# Minibinder mutations against a Solirubrobacter GAF domain-containing protein

Target sequence: MLRRTSPPVGPRPAESRTDEQVHAKLQMAMDELGADTALLTEVRGGREHIRWQAGVGPYQGRAVPLSDTICDRLLNGQIDSVVPDVQAEPSLRGVQAGEVRAYIGVPFTTADARAYVLCCLAHEVRPDLGEADVRFLQGLVESLRPVL

Starting binder sequence: KKKKSLREKFAEALKNLTDFLKELKSGDPKFSPKDISKQIFKFAVEFSYFQDEADKDDDDDDDDEEIRELLQLFQFAFQQLQQALQQRQQQQQ

Computed backbone of the complex, before any changes:
């Protein structure tokens, strides 16, 4: 008779609390900006890793070559943090944005030198997005940094 | 075309980071907090690359020890950069 002891089912307390805090901040970002999607991504190994997602889309868990991403253009200074119309940006030609029409992204780092991007995506052009929205996301970044 | 070793690339990256830190500590006002943040991000991406490459390639014990020392020095200097940014932001309050 084989009796197997299983480890406790469920996340460790620190991991569960981190996931809850990140999802709450992503939801706040979506709600404040009126975005369809909020992502917290990690730039590592030449890729953008979609670590957390709120809202619609197939992004969770994907790792996209950095050169194929909107965030790469932001990191290289080719676009601003706010892109009200993705299709109007010449430097985003060749990026497969799918249904994404507007983008806002805030890169940041953790104390142990991990590189993240907090971003929101919209499926319609958003000329209303501006610097106040960047500042709001920056505030969320400061609350996220200690829990990552 | 000559390829630099992982150690040589990492030592160069560390030198670039420490040079930037020295420039910030000199009080040069031309660096905004936003500019500093962007540069810190680039250093973090480089750091993660060297961590990942060091984890893959374990063929040379001398390079492994030296790379571990470079990682420690980089982490220390990176934390000083983050502290320098924080101090500039606090002084604007």
């Amino acid at each position: 008779m084989l009796r197997r002891t299983s480890p406790p089912v469920g996340p460790r307390p620190a991991e569960s609390r981190t996931d809850e805090q990140v999802h709450a901040k992503l939801q706040m970002a979506m709600d404040e900006l009126g975005a369809d999607t909020a992502l917290l991504t990690e730039v590592r190994g030449g890729r953008e890793h979609i670590r957390w997602q709120a809202g619609v889309g197939p992004y969770q868990g994907r790792a996209v070559p950095l050169s194929d991403t909107i965030c790469d253009r932001l990191l290289n200074g080719q676009i601003d943090s706010v892109v009200p119309d993705v299709q109007a940006e010449p430097s985003l030609r060749g990026v497969q944005a799918g249904e994404v029409r507007a983008y806002i992204g805030v890169p940041f780092t953790t104390a142990d030198a991990r590189a993240y991007v907090l971003c929101c995506l919209a499926h319609e052009v958003r000329p209303d997005l501006g610097e106040a929205d960047v500042r709001f996301l920056q505030g969320l970044v400061e609350s996220l940094r200690p829990v990552l | 075309k000559k390829k630099k070793s992982l150690r040589e690339k990492f030592a160069e990256a560390l030198k670039n980071l420490t040079d930037f830190l020295k420039e910030l500590k000199s009080g040069d006002p031309k660096f905004s907090p936003k500019d500093i943040s962007k540069q810190i991000f680039k250093f973090a991406v480089e750091f993660s690359y060297f961590q990942d490459e060091a984890d893959k390639d374990d063929d040379d014990d001398d390079d492994d020890e030296e790379i571990r020392e470079l990682l420690q020095l980089f982490q220390f200097a990176f934390q000083q950069l983050q502290q320098a940014l924080q101090q500039r932001q606090q002084q604007q309050q």

The site on this Solirubrobacter GAF domain-containing protein comprised strand residues V43, R44, P107–T110 and A113–V117, loop residues G77, A111 and D112, and helical residues L66 and L75. The 93-residue binder met it with helix 2, including positions 40–52, and helix 3, including positions 75–82.

All structures and changes in binding described here were computed, and none was measured. Mutations always refer to the binder, and each mutant was compared with the parent sequence, the best design up to that point.

## V45W, F47V and Q75K

With V45W, F47V and Q75K, predicted affinity decreased sharply. In the parent, V45 lay against target V43, F47 covered target A113, and Q75 hydrogen-bonded to the target's A111 backbone while touching D112. The mutant could not be placed reliably, so crowding by tryptophan and loss of the ring at 47 remained only possible causes.

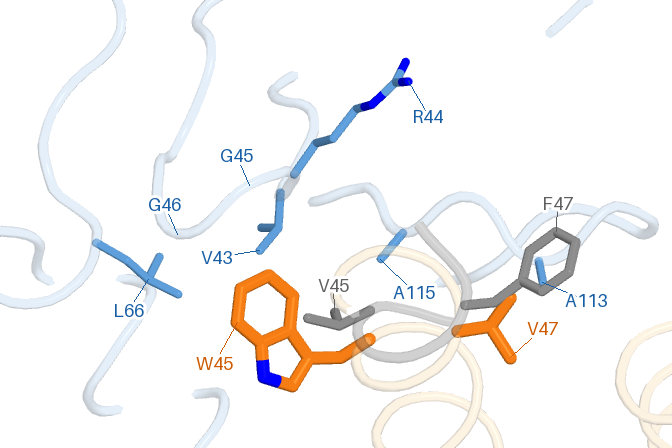
V45W and F47V near target V43, R44 and A113, with old side chains gray, new ones orange and target residues blue. Only one of the repeated predictions is pictured each time, with dashes for its possible hydrogen bonds; the discussion ignores those that don't recur across predictions.

## F41L, S48Q and F78Y

The predicted effect of F41L, S48Q and F78Y was strongly negative. F41 had nestled among target V43, L75, P107–T109 and A115–V117, while S48 touched target R44 and F78 rested on target T109 and A113. Leucine might have underfilled that largely nonpolar pocket, but no dependable complex emerged to show it.

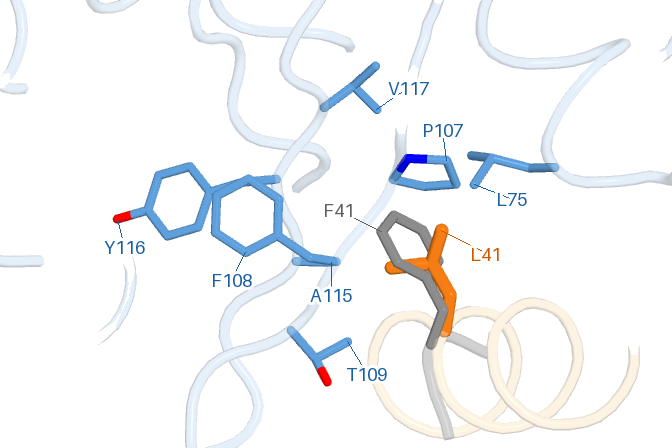
F41L among target L75, P107, F108 and Y116.

## I40Y, K42M and Q51F

The I40Y, K42M and Q51F mutant came out far behind in the prediction. I40 had contacted target T109, K42 had grazed target L75, and Q51 had hydrogen-bonded to target R44. The mutations added hydrophobic bulk along helix 2, but with the binding position uncertain, none could be singled out.

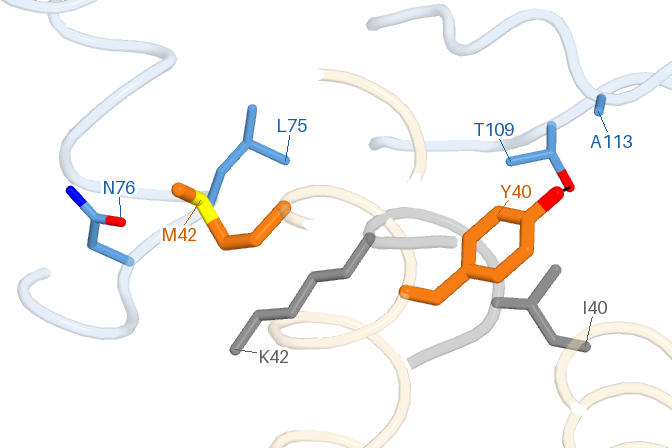
I40Y and K42M near target L75, N76 and T109.

## F41Y and F78L

Pairing F41Y with F78L decreased predicted affinity greatly. Y41 stayed in the pocket and hydrogen-bonded to the target's Y116 backbone, but lost target V43 and V117. L78 kept target A113 and gave up T109. The new bond apparently did not make up for poorer packing or the cost of burying a hydroxyl.

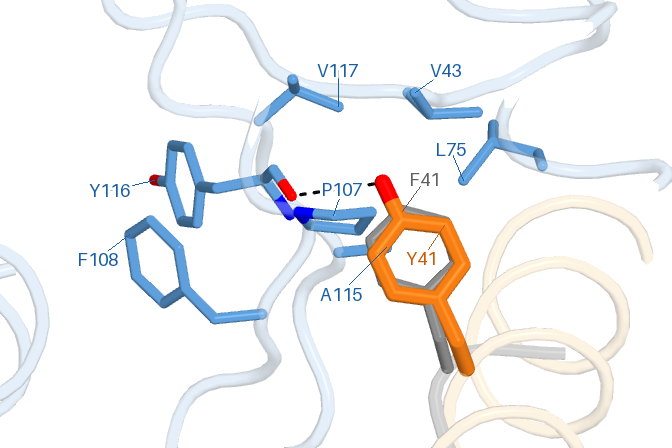
F41Y beside target V43, Y116 and V117.

## K42I, V45A and S48W

K42I, V45A and S48W together had a large negative predicted effect. I42 lost the faint touch on target L75, and A45 still reached target V43. W48 left target R44 for R114 and hydrogen-bonded to the backbone of D112 and A113. Binder Y49 picked up target G45, but F47 lost target A113, Q75 lost D112 and F78 lost T109. The bulky indole may have pried its neighbours away.

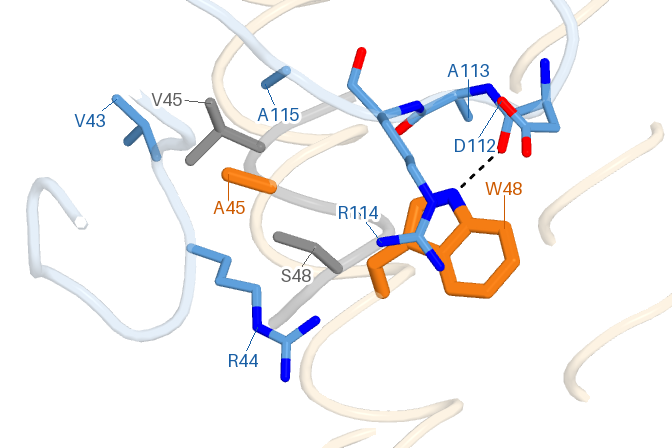
S48W and V45A with target V43, R44, A113 and R114.

## F47L and D52E

Predicted affinity decreased steeply with F47L and D52E. The longer E52 preserved the salt bridge to target R44 and also lay against it. L47 only brushed target A113, which F47 had covered, and binder A44 and Q75 lost target A113 and D112, respectively. Leucine may have been too short to cover this turn between strands.

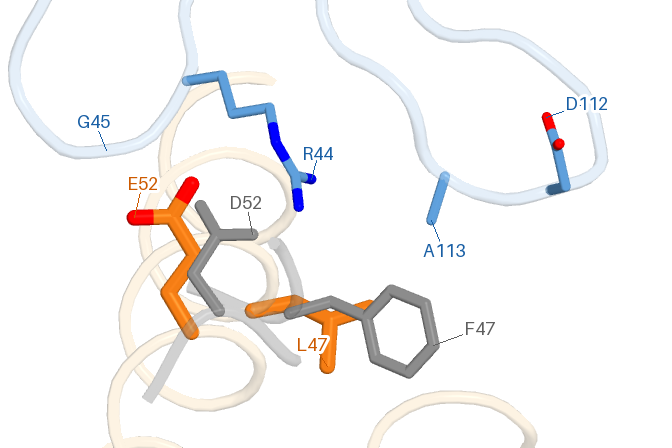
D52E and F47L with target R44, D112 and A113.

## D52E and F78Y

Combining D52E with F78Y left the mutant behind in the prediction. E52 again paired with target R44. Y78 kept target A113, reached A111, and hydrogen-bonded to T109 and the T110 backbone. However, binder Q82 lost its own bond to that backbone and Q75 lost target D112, so the hydroxyl seemed to displace existing contacts. This milder loss also suggested that F47L had caused much of the preceding one.

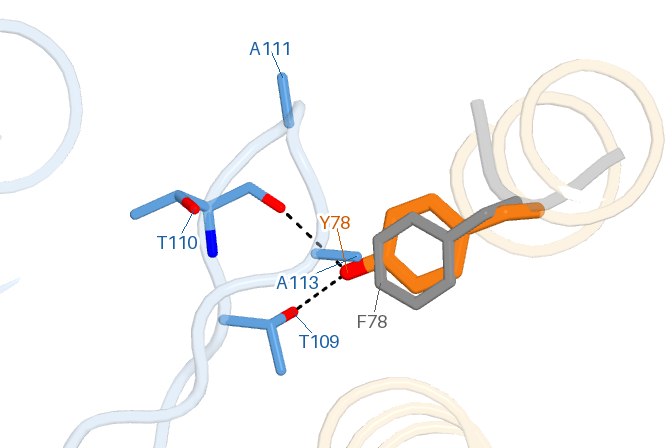
F78Y against target T109, T110, A111 and A113.

## K42E and Q82S

K42E and Q82S left predicted affinity about the same. E42 lost lysine's marginal contact with target L75, and the short S82 no longer bonded to the target's T110 backbone. Neither contact appeared essential, perhaps because an exposed polar group can bond to water instead. The starting design remained the parent.

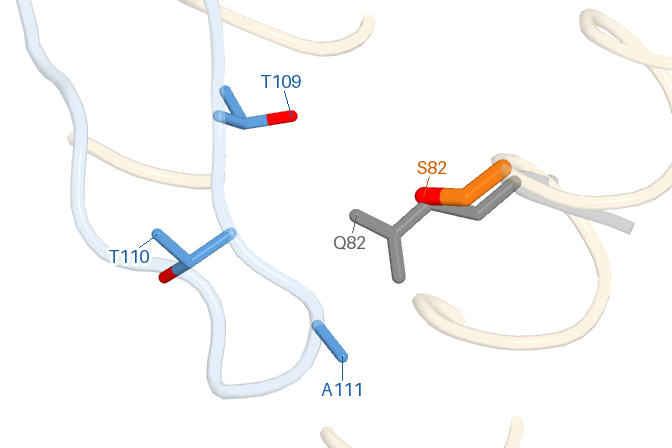
Q82S near target T109, T110 and A111.

## V45R and Q75L

The V45R and Q75L mutant came out ahead in the prediction. R45 touched target V43 as valine had, plausibly through its aliphatic stem. Binder L75 stayed against target D112 but could not form glutamine's hydrogen bond to the A111 backbone, which binder Q79 now supplied. Leucine's packing and helix preference may have helped, although the mutations were not separated. Both were carried into the new parent sequence.

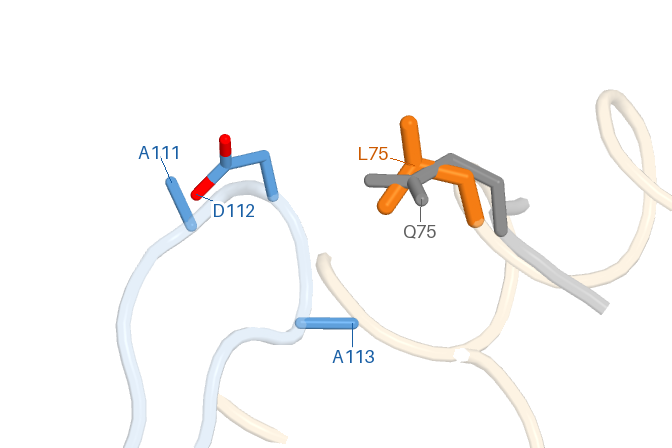
Q75L beside target A111, D112 and A113.

## F41L, F47I and L75F

F41L, F47I and L75F produced a strongly negative predicted effect. They removed the rings from the target's P107–F108 pocket and from A113, and put a ring where binder L75 had met target D112. No convincing binding mode was found, consistent with earlier losses involving smaller residues at 41 or 47.

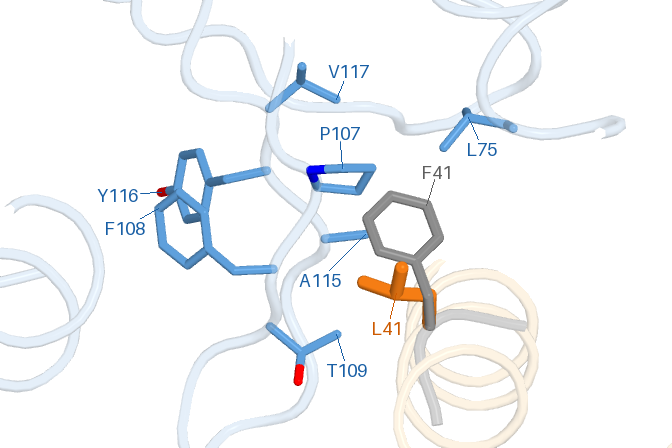
F41L overlaid on the parent's pose, among target L75, P107 and F108.

## Q51M, F78L and Q82G

For Q51M, F78L and Q82G, the decrease in predicted affinity was large. Q51 had bonded to target R44, F78 had covered target T109 and A113, and Q82 had bonded to target T109 and the T110 backbone. The mutant's placement was unresolved. Since Q82S had been tolerated, the missing ring or glycine's tendency to loosen helices seemed likelier causes than the loss of Q82's bonds.

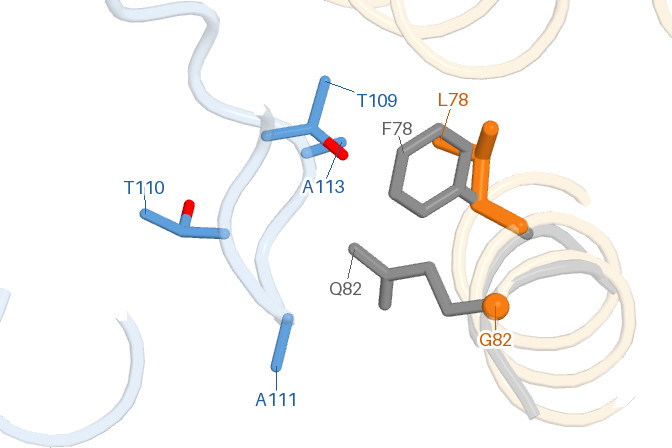
F78L and Q82G overlaid on the parent's pose, near target T109, T110 and A113.

## I40V and F47L

I40V with F47L came out far behind in the prediction. V40 still met target T109, but L47 merely skimmed target D112 and A113. Binder F41 lost target V43, A44 lost T109, and Q51 lost its bond to R44. A new salt bridge from binder K34 to target D80 evidently did not compensate. Again, leucine at 47 coincided with looser contacts nearby.

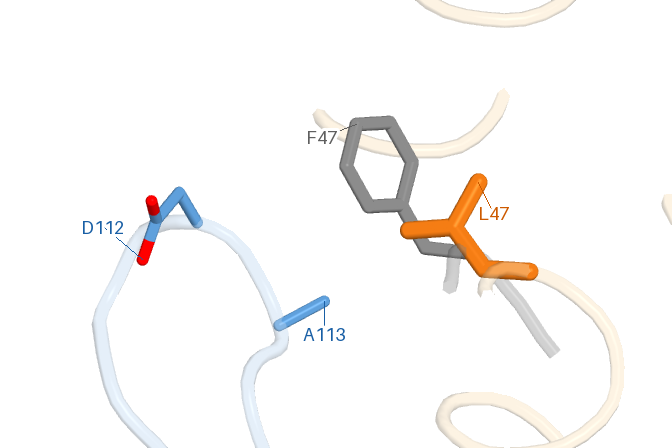
F47L beside target D112 and A113.

## K4E, D35E and Q51K

The predicted effect of K4E, D35E and Q51K was roughly neutral. Binder positions 4, in a loop, and 35, in helix 2, had no stable target contact before or after. K51 lost glutamine's bond to target R44, while binder S48 traded R44 for a hydrogen bond to the target's A113 backbone. The Q51 bond thus appeared dispensable or replaceable. The parent sequence was kept.

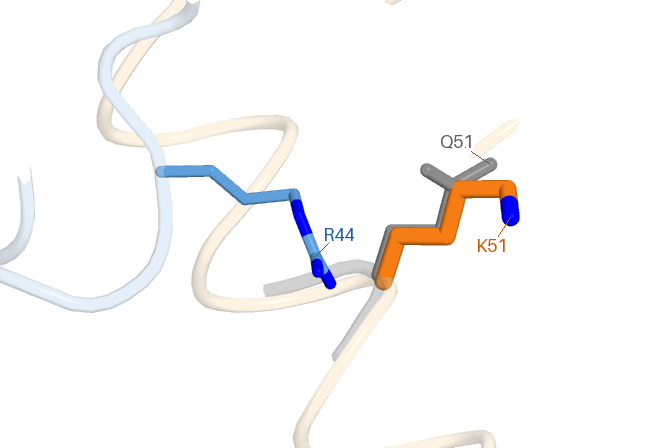
Q51K near target R44.

## F41L, L75R and Q79G

Introducing F41L, L75R and Q79G decreased predicted affinity severely. L41 retained target L75, P107 and F108 but lost V43, T109 and A115. Binder R75 hardly reached target D112 despite their opposite charges, and G79 lost the bond to the target's A111 backbone.

The binder shifted, with R45 finding a salt bridge to target D72 and touching target L75 and N76, while I40 left target T109 and A44 left T109 and A113. This suggested that the F41 ring helped fix the binder's position, though the helix 3 mutations could also have contributed.

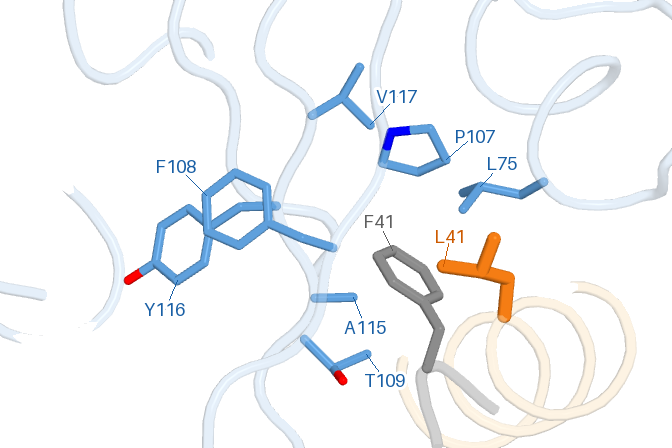
F41L with target L75, P107, F108, T109 and A115.

## F47Y, S48T and Q89I

Predicted affinity increased with F47Y, S48T and Q89I. Y47 kept an aromatic ring on target A113. T48, a methyl group larger than serine, held target R44 and added R114. Position 89 in helix 3 had no lasting target contact in either form. The extra packing at 48 offered a plausible explanation, but no mutant isolated it. All three mutations entered the parent sequence.

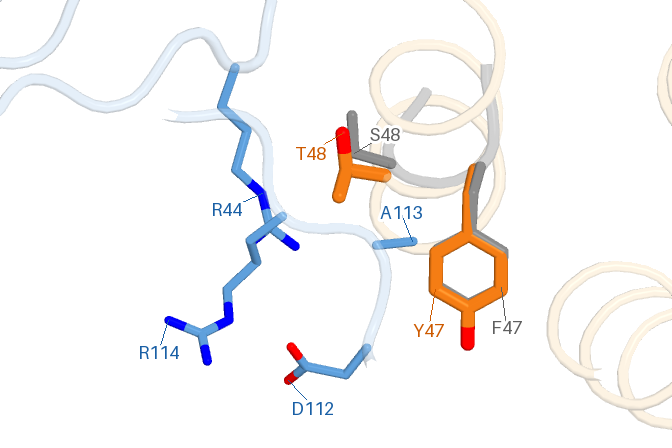
S48T and F47Y with target R44, A113 and R114.

## Y47N and T48V

Y47N and T48V put the mutant far behind in the prediction. Asparagine replaced the ring on target A113 with a small polar group, and valine kept threonine's shape between target R44 and R114 but lacked its hydroxyl. Either could have mattered, as the complex was too uncertain to interpret.

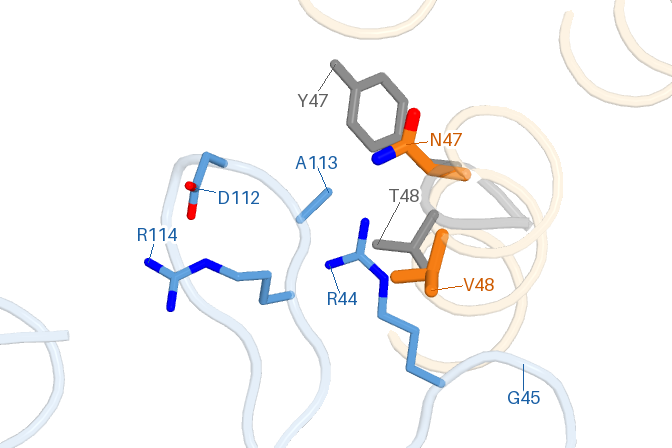
T48V and Y47N overlaid on the parent's pose, near target R44, A113 and R114.

## F41H and Q82R

The F41H and Q82R mutant showed a large negative predicted effect and had no trustworthy pose. Histidine offered a smaller, polar ring for the pocket around target P107 and F108, and arginine replaced the glutamine bonded to target T109 and T110. Poor burial of histidine was a reasonable but unconfirmed explanation.

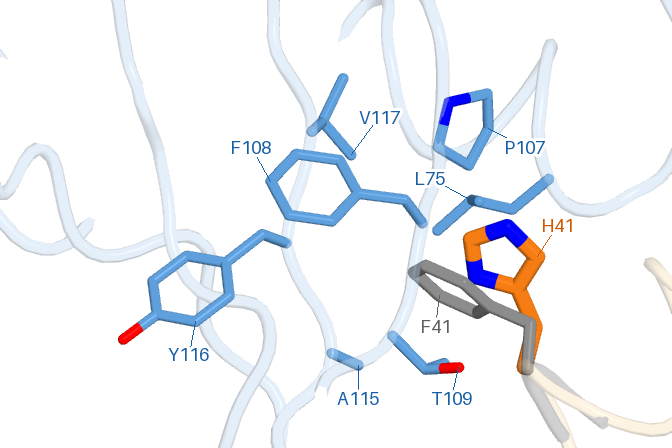
F41H overlaid on the parent's pose, among target L75, P107, F108 and Y116.

## F41I, Y47T and T48V

With F41I, Y47T and T48V, predicted affinity decreased heavily. The rings in the target's pocket and on its A113 gave way to smaller β-branched residues, which also suit helices less well, and the hydroxyl beside target R44 and R114 was removed. The mutant found no well-defined position, leaving each mutation's share unknown.

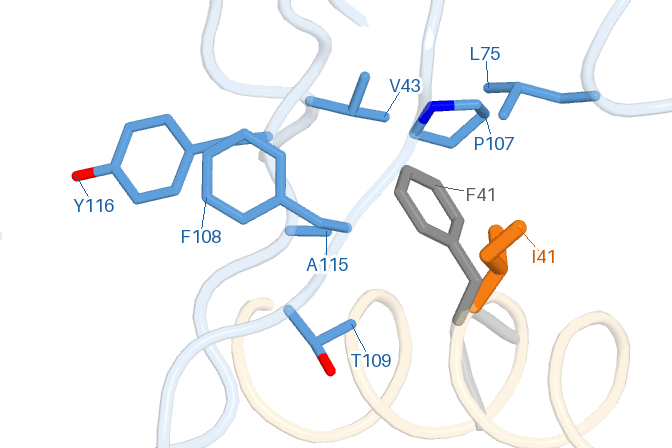
F41I overlaid on the parent's pose, among target V43, L75, P107 and F108.

## The resulting design

The best design carried V45R, F47Y, S48T, Q75L and Q89I. It came out ahead of the starting binder in the prediction, with a confidently modelled interface.

Final binder sequence: KKKKSLREKFAEALKNLTDFLKELKSGDPKFSPKDISKQIFKFAREYTYFQDEADKDDDDDDDDEEIRELLQLFLFAFQQLQQALQQRIQQQQ

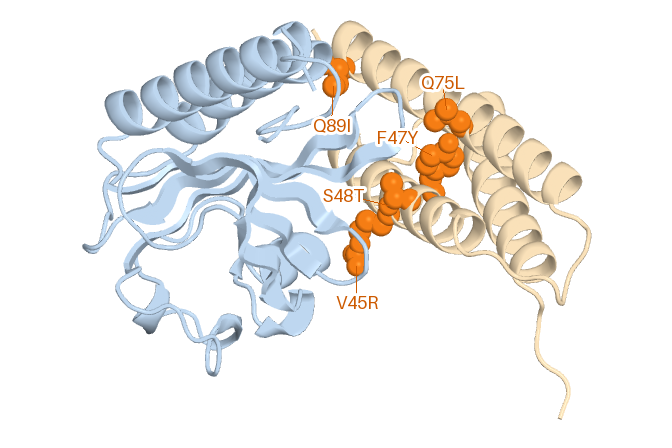
The final complex, with the target pale blue, the binder pale orange and side chains that differ from the start as orange spheres.

## What this target wants from a binder

The predictions favored aromatic packing at three binder positions, although every mutant changed several residues at once. F41 filled the pocket formed by target V43, L75, P107–T109, A115 and Y116, and all mutants with leucine, isoleucine, histidine or tyrosine there fell far behind. Position 47 suited phenylalanine or tyrosine over target A113, with every smaller replacement accompanying a large predicted loss. F78, on target T109 and A113, was preferred to both leucine and tyrosine.

Around these rings, the favored design kept I40 and A44 against target T109 and a small threonine at 48 between target R44 and R114. It placed R45 on target V43 and binder L75 on target D112, with Q79 bonding to the target's A111 backbone. Binder D52 formed a salt bridge to target R44, and glutamate there brought no evident gain. The hydrogen bonds from binder Q51 and Q82 appeared less important.

The predictions argued against shrinking the rings, adding polarity at 41, or placing tryptophan at 45 or 48. Glycine in helix 3 and valine at 48 also appeared only in mutants that fell far behind, though always alongside the loss of a ring. New hydrogen bonds and salt bridges did not restore predicted affinity when they came at the expense of existing packing.